Designing a minibinder against dihydroneopterin aldolase

The target is dihydroneopterin aldolase from Sphingomonadaceae: MADGQTDVDLGRSCTTVVRVRDLKLQAHIGINSDEIGRVQDLIISIELTLIAGHVHAMDRTIDYREVAEAAATLARSHVPLIETFALRLAEHCLRHPAVTAASVSVDKPSAIANGIAGTSVHLRRPCG

The starting binder: DDDDDYYYVFPVTFPFPDKDGKLTEVTVVIVFYESEDDDYEATITNEIRFDDGNTVSLTIYRYADGELEAQTKKNDTTYTYPLDDDDLELVRRQ

Computed backbone of the complex, before any changes:
Amino acid sequence: MADGQTDVDLGRSCTTVVRVRDLKLQAHIGINSDEIGRVQDLIISIELTLIAGHVHAMDRTIDYREVAEAAATLARSHVPLIETFALRLAEHCLRHPAVTAASVSVDKPSAIANGIAGTSVHLRRPCG
Amino acid sequence: DDDDDYYYVFPVTFPFPDKDGKLTEVTVVIVFYESEDDDYEATITNEIRFDDGNTVSLTIYRYADGELEAQTKKNDTTYTYPLDDDDLELVRRQ
């Protein structure tokens, strides 16, 4: 019998990445009293590494629109720190069965007057 | 009593000489929650990029075996060193 009809690349490992770059969101961020009840601009970039191999099944890929919606949903809740925002978003993405690593970067341009403060989080499941 | 989550606080202060040679200071803090038994490795970096081109960053690496390392970076100068739980401040969430 010929090799399986979906396995033309059986000896090759491919890495697929899903990216959402420079997503601008208004978020409830901060622990200071003048931040509570107000939204602040965040610039968010997300990079997801998918399960190696062929992406033919729904559980081997993720829709970038679902990723952007997860970020928007989190931005509507109050999260005290950009580290927490980045970590929660990365953890959410990593729970998806297609995702083996998640990187989230968050810039908060209003955090300091003479520069830009930002957080990057990278989560990775160990290879099995 | 109310089982509030705790978070770890790791502050690092970077000395910056100003144009007159006087020392100024910038503190970068990483705050993170302990992951609930997840088996992932994590890297968290807080960075400040100043308008004058200077940068400072603080990174915590959490490896799969639970060991922690810190990396501090000021412009091109980098230090990396192991952390243990005594190096972190535990703060109760309010």
């Amino acid at each position: 019998m010929a090799d399986g009809q979906t396995d033309v690349d059986l000896g090759r490992s491919c890495t697929t990445v899903v990216r959402v770059r420079d997503l601008k969101l208004q978020a409830h961020i901060g622990i200071n009293s003048d931040e509570i009840g107000r939204v602040q601009d965040l610039i968010i970039s997300i990079e997801l590494t998918l399960i190696a191999g062929h992406v033919h099944a729904m559980d081997r890929t993720i829709d970038y629109r679902e990723v952007a919606e997860a970020a928007a949903t989190l931005a509507r809740s109050h999260v005290p720190l950009i580290e927490t925002f980045a970590l929660r978003l990365a953890e959410h993405c990593l729970r998806h069965p297609a995702v083996t690593a998640a990187s989230v970067s968050v810039d908060k341009p209003s955090a300091i007057a003479n520069g830009i403060a930002g957080t990057s989080v990278h989560l990775r499941r160990p290879c099995g | 009593d109310d089982d509030d989550d705790y978070y770890y606080v790791f502050p690092v202060t970077f000395p910056f000489p100003d144009k007159d040679g006087k020392l100024t200071e910038v503190t970068v803090v990483i705050v993170f929650y302990e992951s609930e038994d997840d088996d992932y490795e994590a890297t968290i970096t807080n960075e400040i990029r100043f308008d004058d081109g200077n940068t400072v960053s603080l990174t915590i690496y959490r490896y799969a075996d639970g060991e922690l390392e810190a990396q501090t970076k000021k412009n091109d100068t980098t230090y990396t060193y192991p952390l243990d739980d005594d190096d972190l401040e535990l703060v109760r969430r309010q």

All structures and changes in binding described here come from computation rather than measurement.

The first variant puts E41V, A42N and F50Y into the binder. E41 pairs its backbone with the target's R124 and also forms a salt bridge to it, A42 grazes target H122 and L123, and F50 rests on target I112 and N114. Predicted affinity is much lower, so the starting design remains the incumbent, the best design so far and the basis for the next variant. V41 keeps the backbone pairing but loses the salt bridge, N42 meets L123, and Y50 holds only N114. Binder D39 also loses its salt bridge to target R125, so weaker charge pairing is a plausible cause.

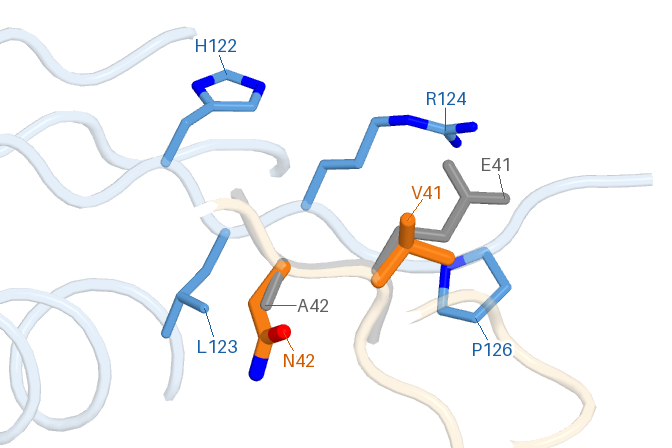
E41V and A42N near target H122, L123, R124 and P126, with old side chains gray, new ones orange and target residues blue. Throughout, dashed lines are the polar contacts of just the one model drawn; the discussion ignores those that don't recur across predictions.

Next come D39N, E41L, E47L and R49Q. D39 and E41 form salt bridges with target R125 and R124, while E47 and R49 pair through their backbones with target G118 and I116. The set is predicted to destabilize the complex severely. The backbone pairing survives and L41 lies against target R124 and P126, but both salt bridges are gone. Nonpolar contact seems a poor substitute for acids facing these arginines.

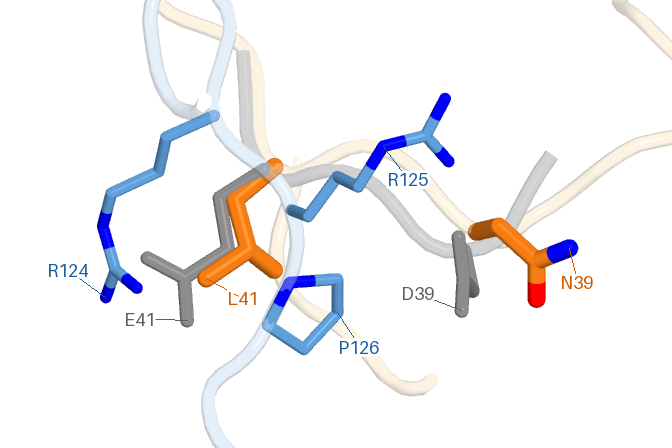
E41L and D39N beside target R124, R125 and P126.

D39E, E47K and D51M alter the partner of target R125, the residue paired with target G118, and an aspartate that lies against target N114 and bonds to its backbone. Predicted affinity is lower. K47 and M51 merely preserve the old contacts, and E39, though still acidic, no longer bridges to R125. Binder V31 also loses its backbone hydrogen bond to target E83, and either loss could contribute.

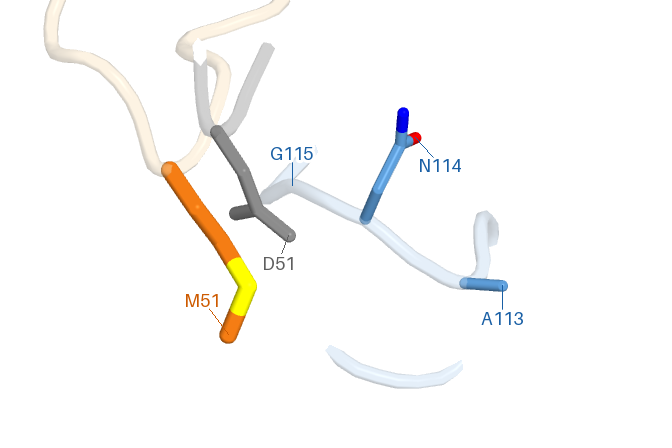
D51M with target A113, N114 and G115.

Another variant combines T43E, I48V, D51A and R93Y. T43 pairs with the backbone of target H122, I48 brushes target I112, I116 and A117, D51 lies on target N114, and R93 is near the like-charged target R88. Predicted affinity is essentially unchanged, and the incumbent stays. Y93 settles against target I31 and L81, while A51 keeps only its backbone bond. Gains and losses may cancel.

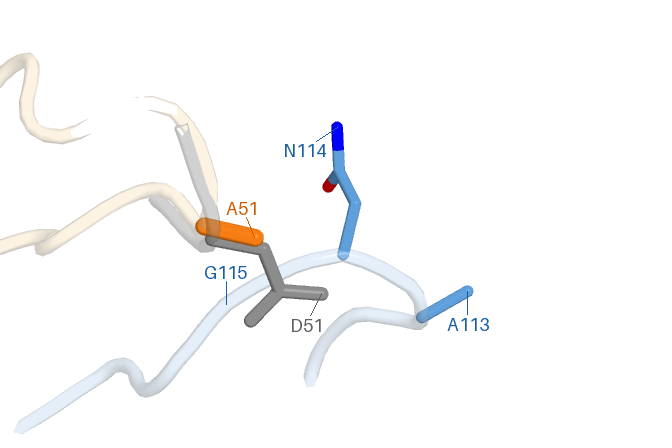
D51A next to target A113, N114 and G115.

Y33R, E47L and F50Q replace a tyrosine resting on target T84, the backbone partner of target G118, and the ring against target I112 and N114. Predicted affinity is far lower, and the binder cannot be placed reliably. New contacts are therefore unknown, though losing both aromatic rings is a reasonable suspect.

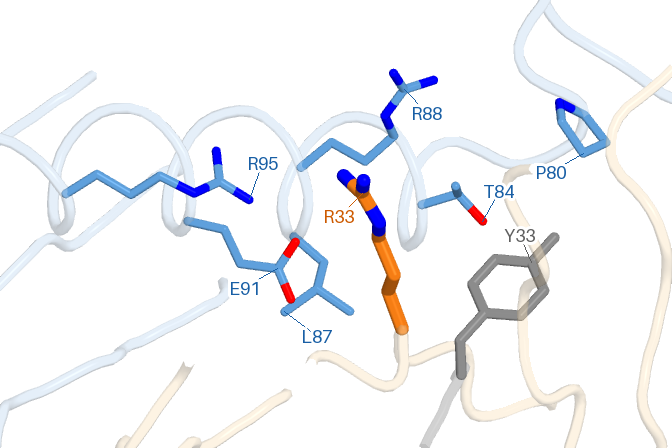
The site of Y33R, with target P80, T84, L87, R88 and E91.

With E41R, T43K and D51N, the changes fall on the residues paired with target R124, H122 and N114. These are predicted to destabilize the complex. N51 adds a hydrogen bond to the N114 backbone, but the salt bridges from binder positions 39 and 41 disappear. Added positive charge probably suits this arginine-bearing end of the target strand poorly.

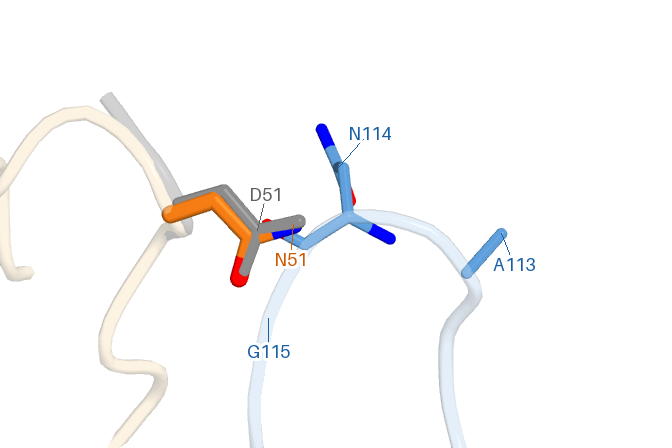
D51N alongside target A113, N114 and G115.

V31Y, A42V, T43H and N46R are tested together. V31 touches target L81 and bonds through its backbone to target E83, A42 and T43 run along target H122 and L123, and N46 hydrogen-bonds to E83 and target T119. A large drop in affinity is predicted. Y31, V42 and H43 all add packing and R46 forms a salt bridge with E83, but the original hydrogen bonds to E83 and T119 are lost. The larger side chains may disturb a closely fitted polar site.

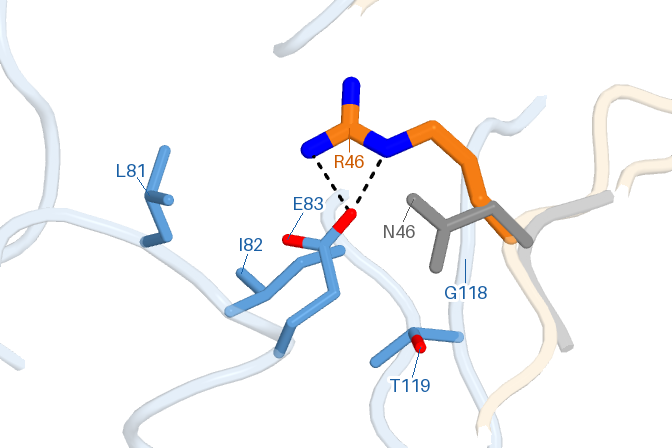
N46R among target L81, I82, E83, G118 and T119.

In the variant carrying D2N, V31A and E47R, the old D2 has no persistent target contact, V31 meets target L81 and E83, and E47 offers only its backbone to target G118. The mutations are predicted to stabilize the complex, and this becomes the incumbent. A31 retains the valine's contacts. R47 lies over G118, hydrogen-bonds to target S105 and S120, and forms a salt bridge with target D107. A long side chain with a guanidinium tip suits this polar, acidic patch and likely explains the gain, although it is not tested alone. Binder D39 loses its bridge to target R125 here, so that contact appears dispensable.

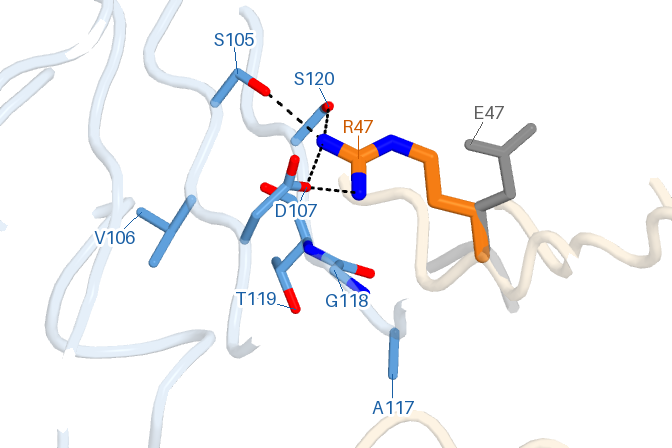
E47R with target S105, D107, G118 and S120.

On this background come A31Y, E41R and R93K. A31 contacts target L81 and E83, E41 bridges to target R124, and R93 just reaches target I31 and P80. Predicted affinity is lower. Y31 again loses the backbone bond to E83, K93 makes no lasting contact, and R41 puts a positive charge close to R124, turning a likely attraction into repulsion.

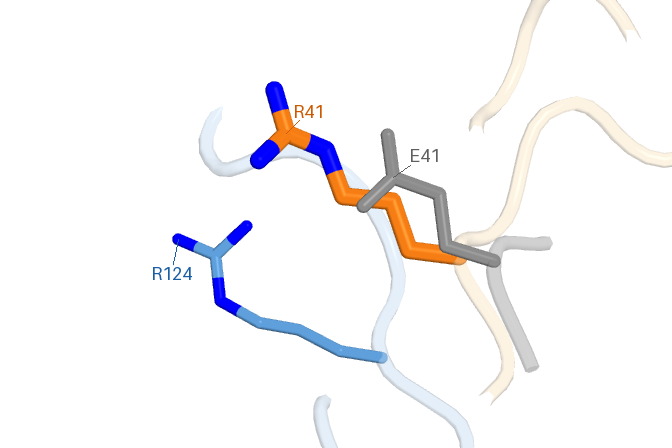
E41R and target R124.

The next set is F32M, Y40F, T43F and N46K. F32 makes no consistent target contact, Y40 hydrogen-bonds to target E91 and packs against it and target L94 and L123, T43 pairs with target H122, and N46 bonds to target E83 and T119. Strong destabilization of the complex is predicted. Without the hydroxyl, F40 retains only L94. F43 leans on H122, and K46 exchanges its hydrogen bonds for a salt bridge to E83. The lost hydrogen bonds at either site could be responsible.

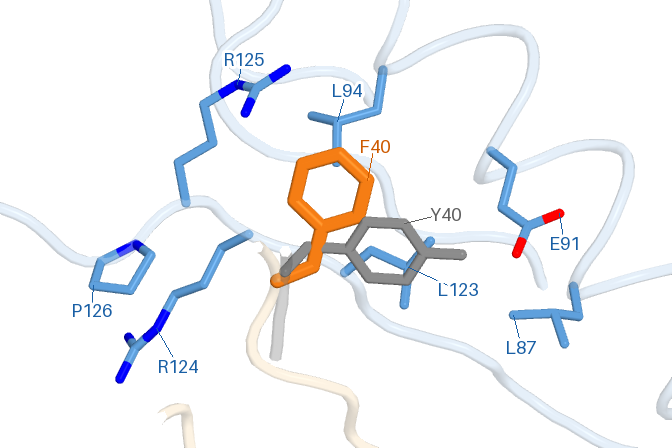
Y40F near target L87, E91, L94 and L123.

I30L, N46D, R47E and V56I follow. I30 skims target E83, N46 bonds to E83 and target T119, R47 engages target S105, D107 and S120, and V56 has no regular contact. Predicted affinity is much lower. D46 still bonds to T119 but sets a negative charge beside E83, and E47 keeps only its backbone pairing. Both acids probably sit badly near the target's own carboxylates.

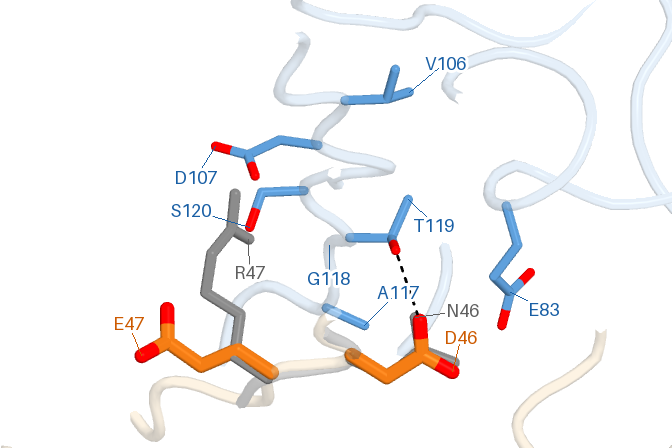
R47E and N46D with target E83, D107, T119 and S120.

Of the residues changed by D3S, P17Y, A31S and R93N, D3 and P17 make no sustained target contact, A31 meets target L81 and E83, and R93 grazes target I31 and P80. Predicted affinity is higher, and all four mutations are carried forward in a new incumbent. S31 makes the same contacts as alanine and the other three have no steady partner, so their contacts do not explain the gain.

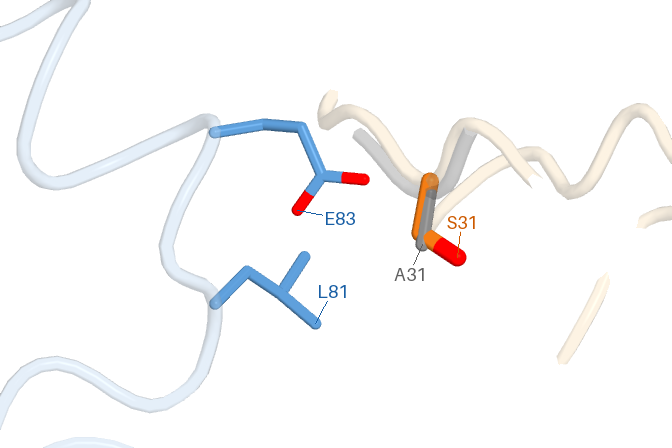
A31S beside target L81 and E83.

I30L, S31A, R47E and R49K alter two residues next to target E83, the arginine bridging to target D107, and the backbone partner of target I116. This combination is predicted to destabilize the complex. L30 and K49 behave like their predecessors, A31 loses touch with target L81, and E47 gives up all the arginine's side-chain contacts. With N46 intact this time, the result strengthens the case for R47.

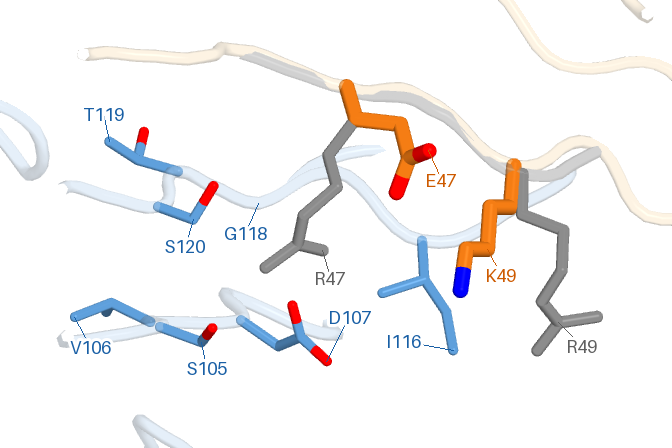
R47E and R49K with target S105, D107, I116, G118 and S120.

Next are F32I, Y33F, I48V and R49P. F32 brushes target L81, Y33 rests on L81 and target T84, I48 touches target A117, and R49 pairs with the backbone of target I116. Predicted affinity is sharply lower, with no dependable bound structure to inspect. Proline lacks an amide hydrogen and fits strands badly, so it may break the pairing, but the other mutations cannot be excluded.

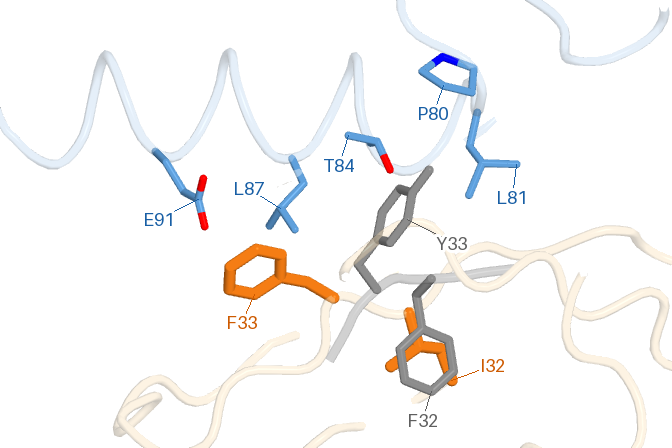
Y33F and F32I laid onto the earlier design's pose, near target P80, L81, T84 and L87.

A42L, E67T and L90F change an alanine that lightly touches target H122 and L123 and two residues with no settled contact. The predicted stability of the complex is about the same, and the incumbent is retained. L42 now packs against L123, but binder Y7 and S31 come away from target L81, perhaps offsetting the gain.

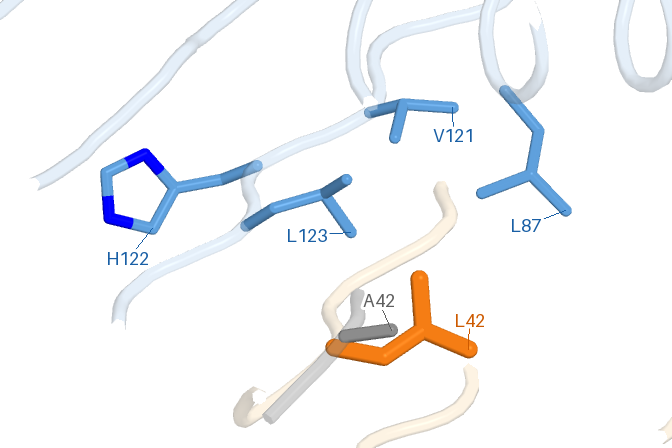
A42L among target L87, V121, H122 and L123.

F32Q, D39E and F50W act on a ring skimming target L81, an aspartate that in this incumbent again bridges to target R125, and the ring on target I112 and N114. The complex is predicted to be destabilized. Q32 reaches target L87 and W50 keeps the phenylalanine's partners, but E39 misses R125. Binder Y7 and S31 also leave L81 and Y33 leaves target T84, so looser packing there may matter.

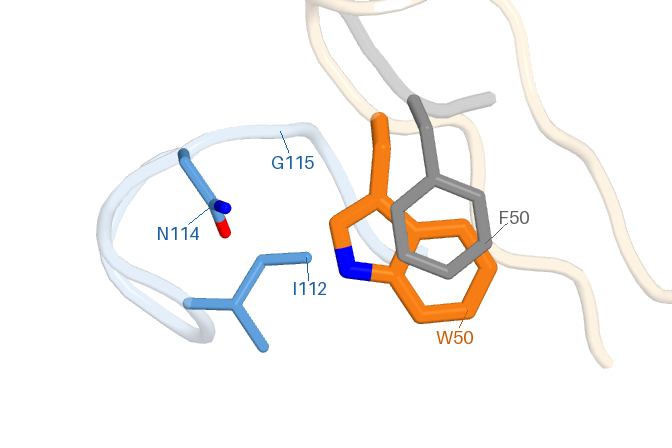
F50W with target I112, N114 and G115.

Another variant brings S31Y, Y40N, T43F and F50Y. S31 contacts target L81 and E83, Y40 sits against target E91, L94 and L123, T43 pairs with target H122, and F50 covers target I112 and N114. Predicted affinity is far lower. F43 adds contact with H122 and Y50 keeps its partners, but Y31 once more loses the E83 bond. N40 only grazes its neighbours, and is probably too short and polar to replace the ring.

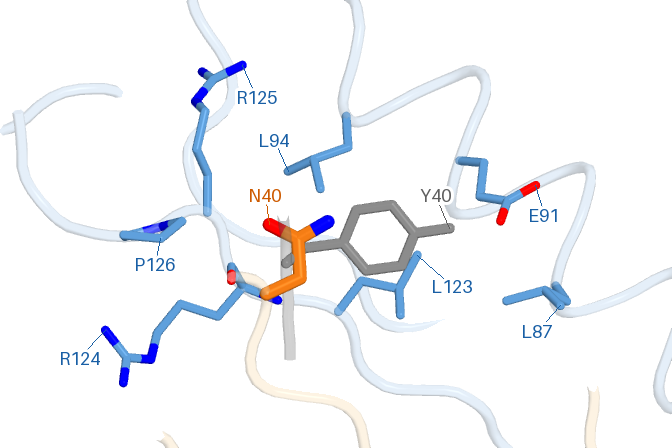
Y40N near target E91, L94, L123 and R124.

Y33R, I44M, T45Y and R47K replace the tyrosine on target L81 and T84, an isoleucine against target E83 and V121, the backbone partner of target S120, and the arginine bridging to target D107. The mutations are predicted to destabilize the complex greatly, and the binder's placement is uncertain. Every variant that alters Y33 has this problem, which hints at a role for the tyrosine, though it is never changed alone.

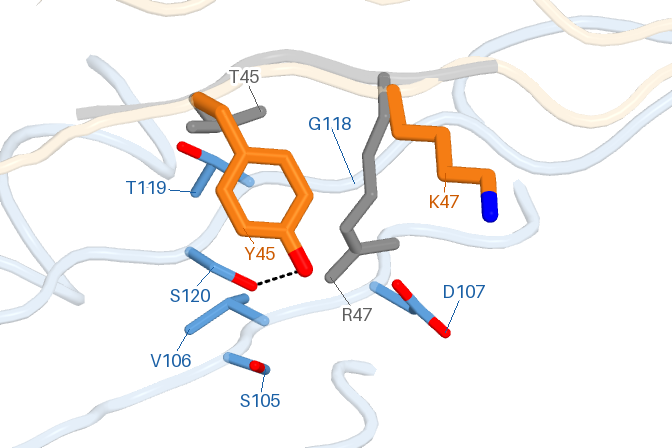
R47K and T45Y with target S105, D107, G118, T119 and S120.

The best design overall carries D2N, D3S, P17Y, V31S, E47R and R93N. It has a confidently modelled interface and higher predicted affinity than the starting binder.

Its sequence is: DNSDDYYYVFPVTFPFYDKDGKLTEVTVVISFYESEDDDYEATITNRIRFDDGNTVSLTIYRYADGELEAQTKKNDTTYTYPLDDDDLELVRNQ

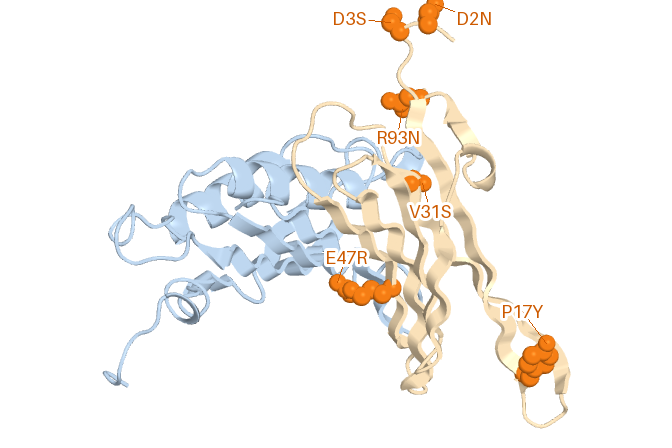
The whole final complex, with the target pale blue, the binder pale orange and side chains that differ from the start as orange spheres.

The predictions favor a binder that lays an unbroken strand, here residues 41 to 51, along the target's N114 to R124. Since mutations always come in groups, the side-chain preferences are inferences. The best supported is arginine at binder position 47, reaching target D107, S105 and S120. Position 46 favors a neutral amide that bonds to target E83 and T119, and position 41 an acid facing target R124, with D39 a less essential partner for target R125. Position 31 suits a small residue that leaves its backbone free to bond to E83. The favored aromatic residues are binder Y40 against target E91, L94 and L123, Y33 against target L81 and T84, and F50 against target I112 and N114.

The predictions argue against a charge of either sign at binder position 46, an acid at 47, a positive charge at 41, a bulky ring at 31 and proline within the pairing strand. Extra packing at 42 or 43 brings no predicted benefit in the combinations tried, least of all when hydrogen bonds are lost elsewhere.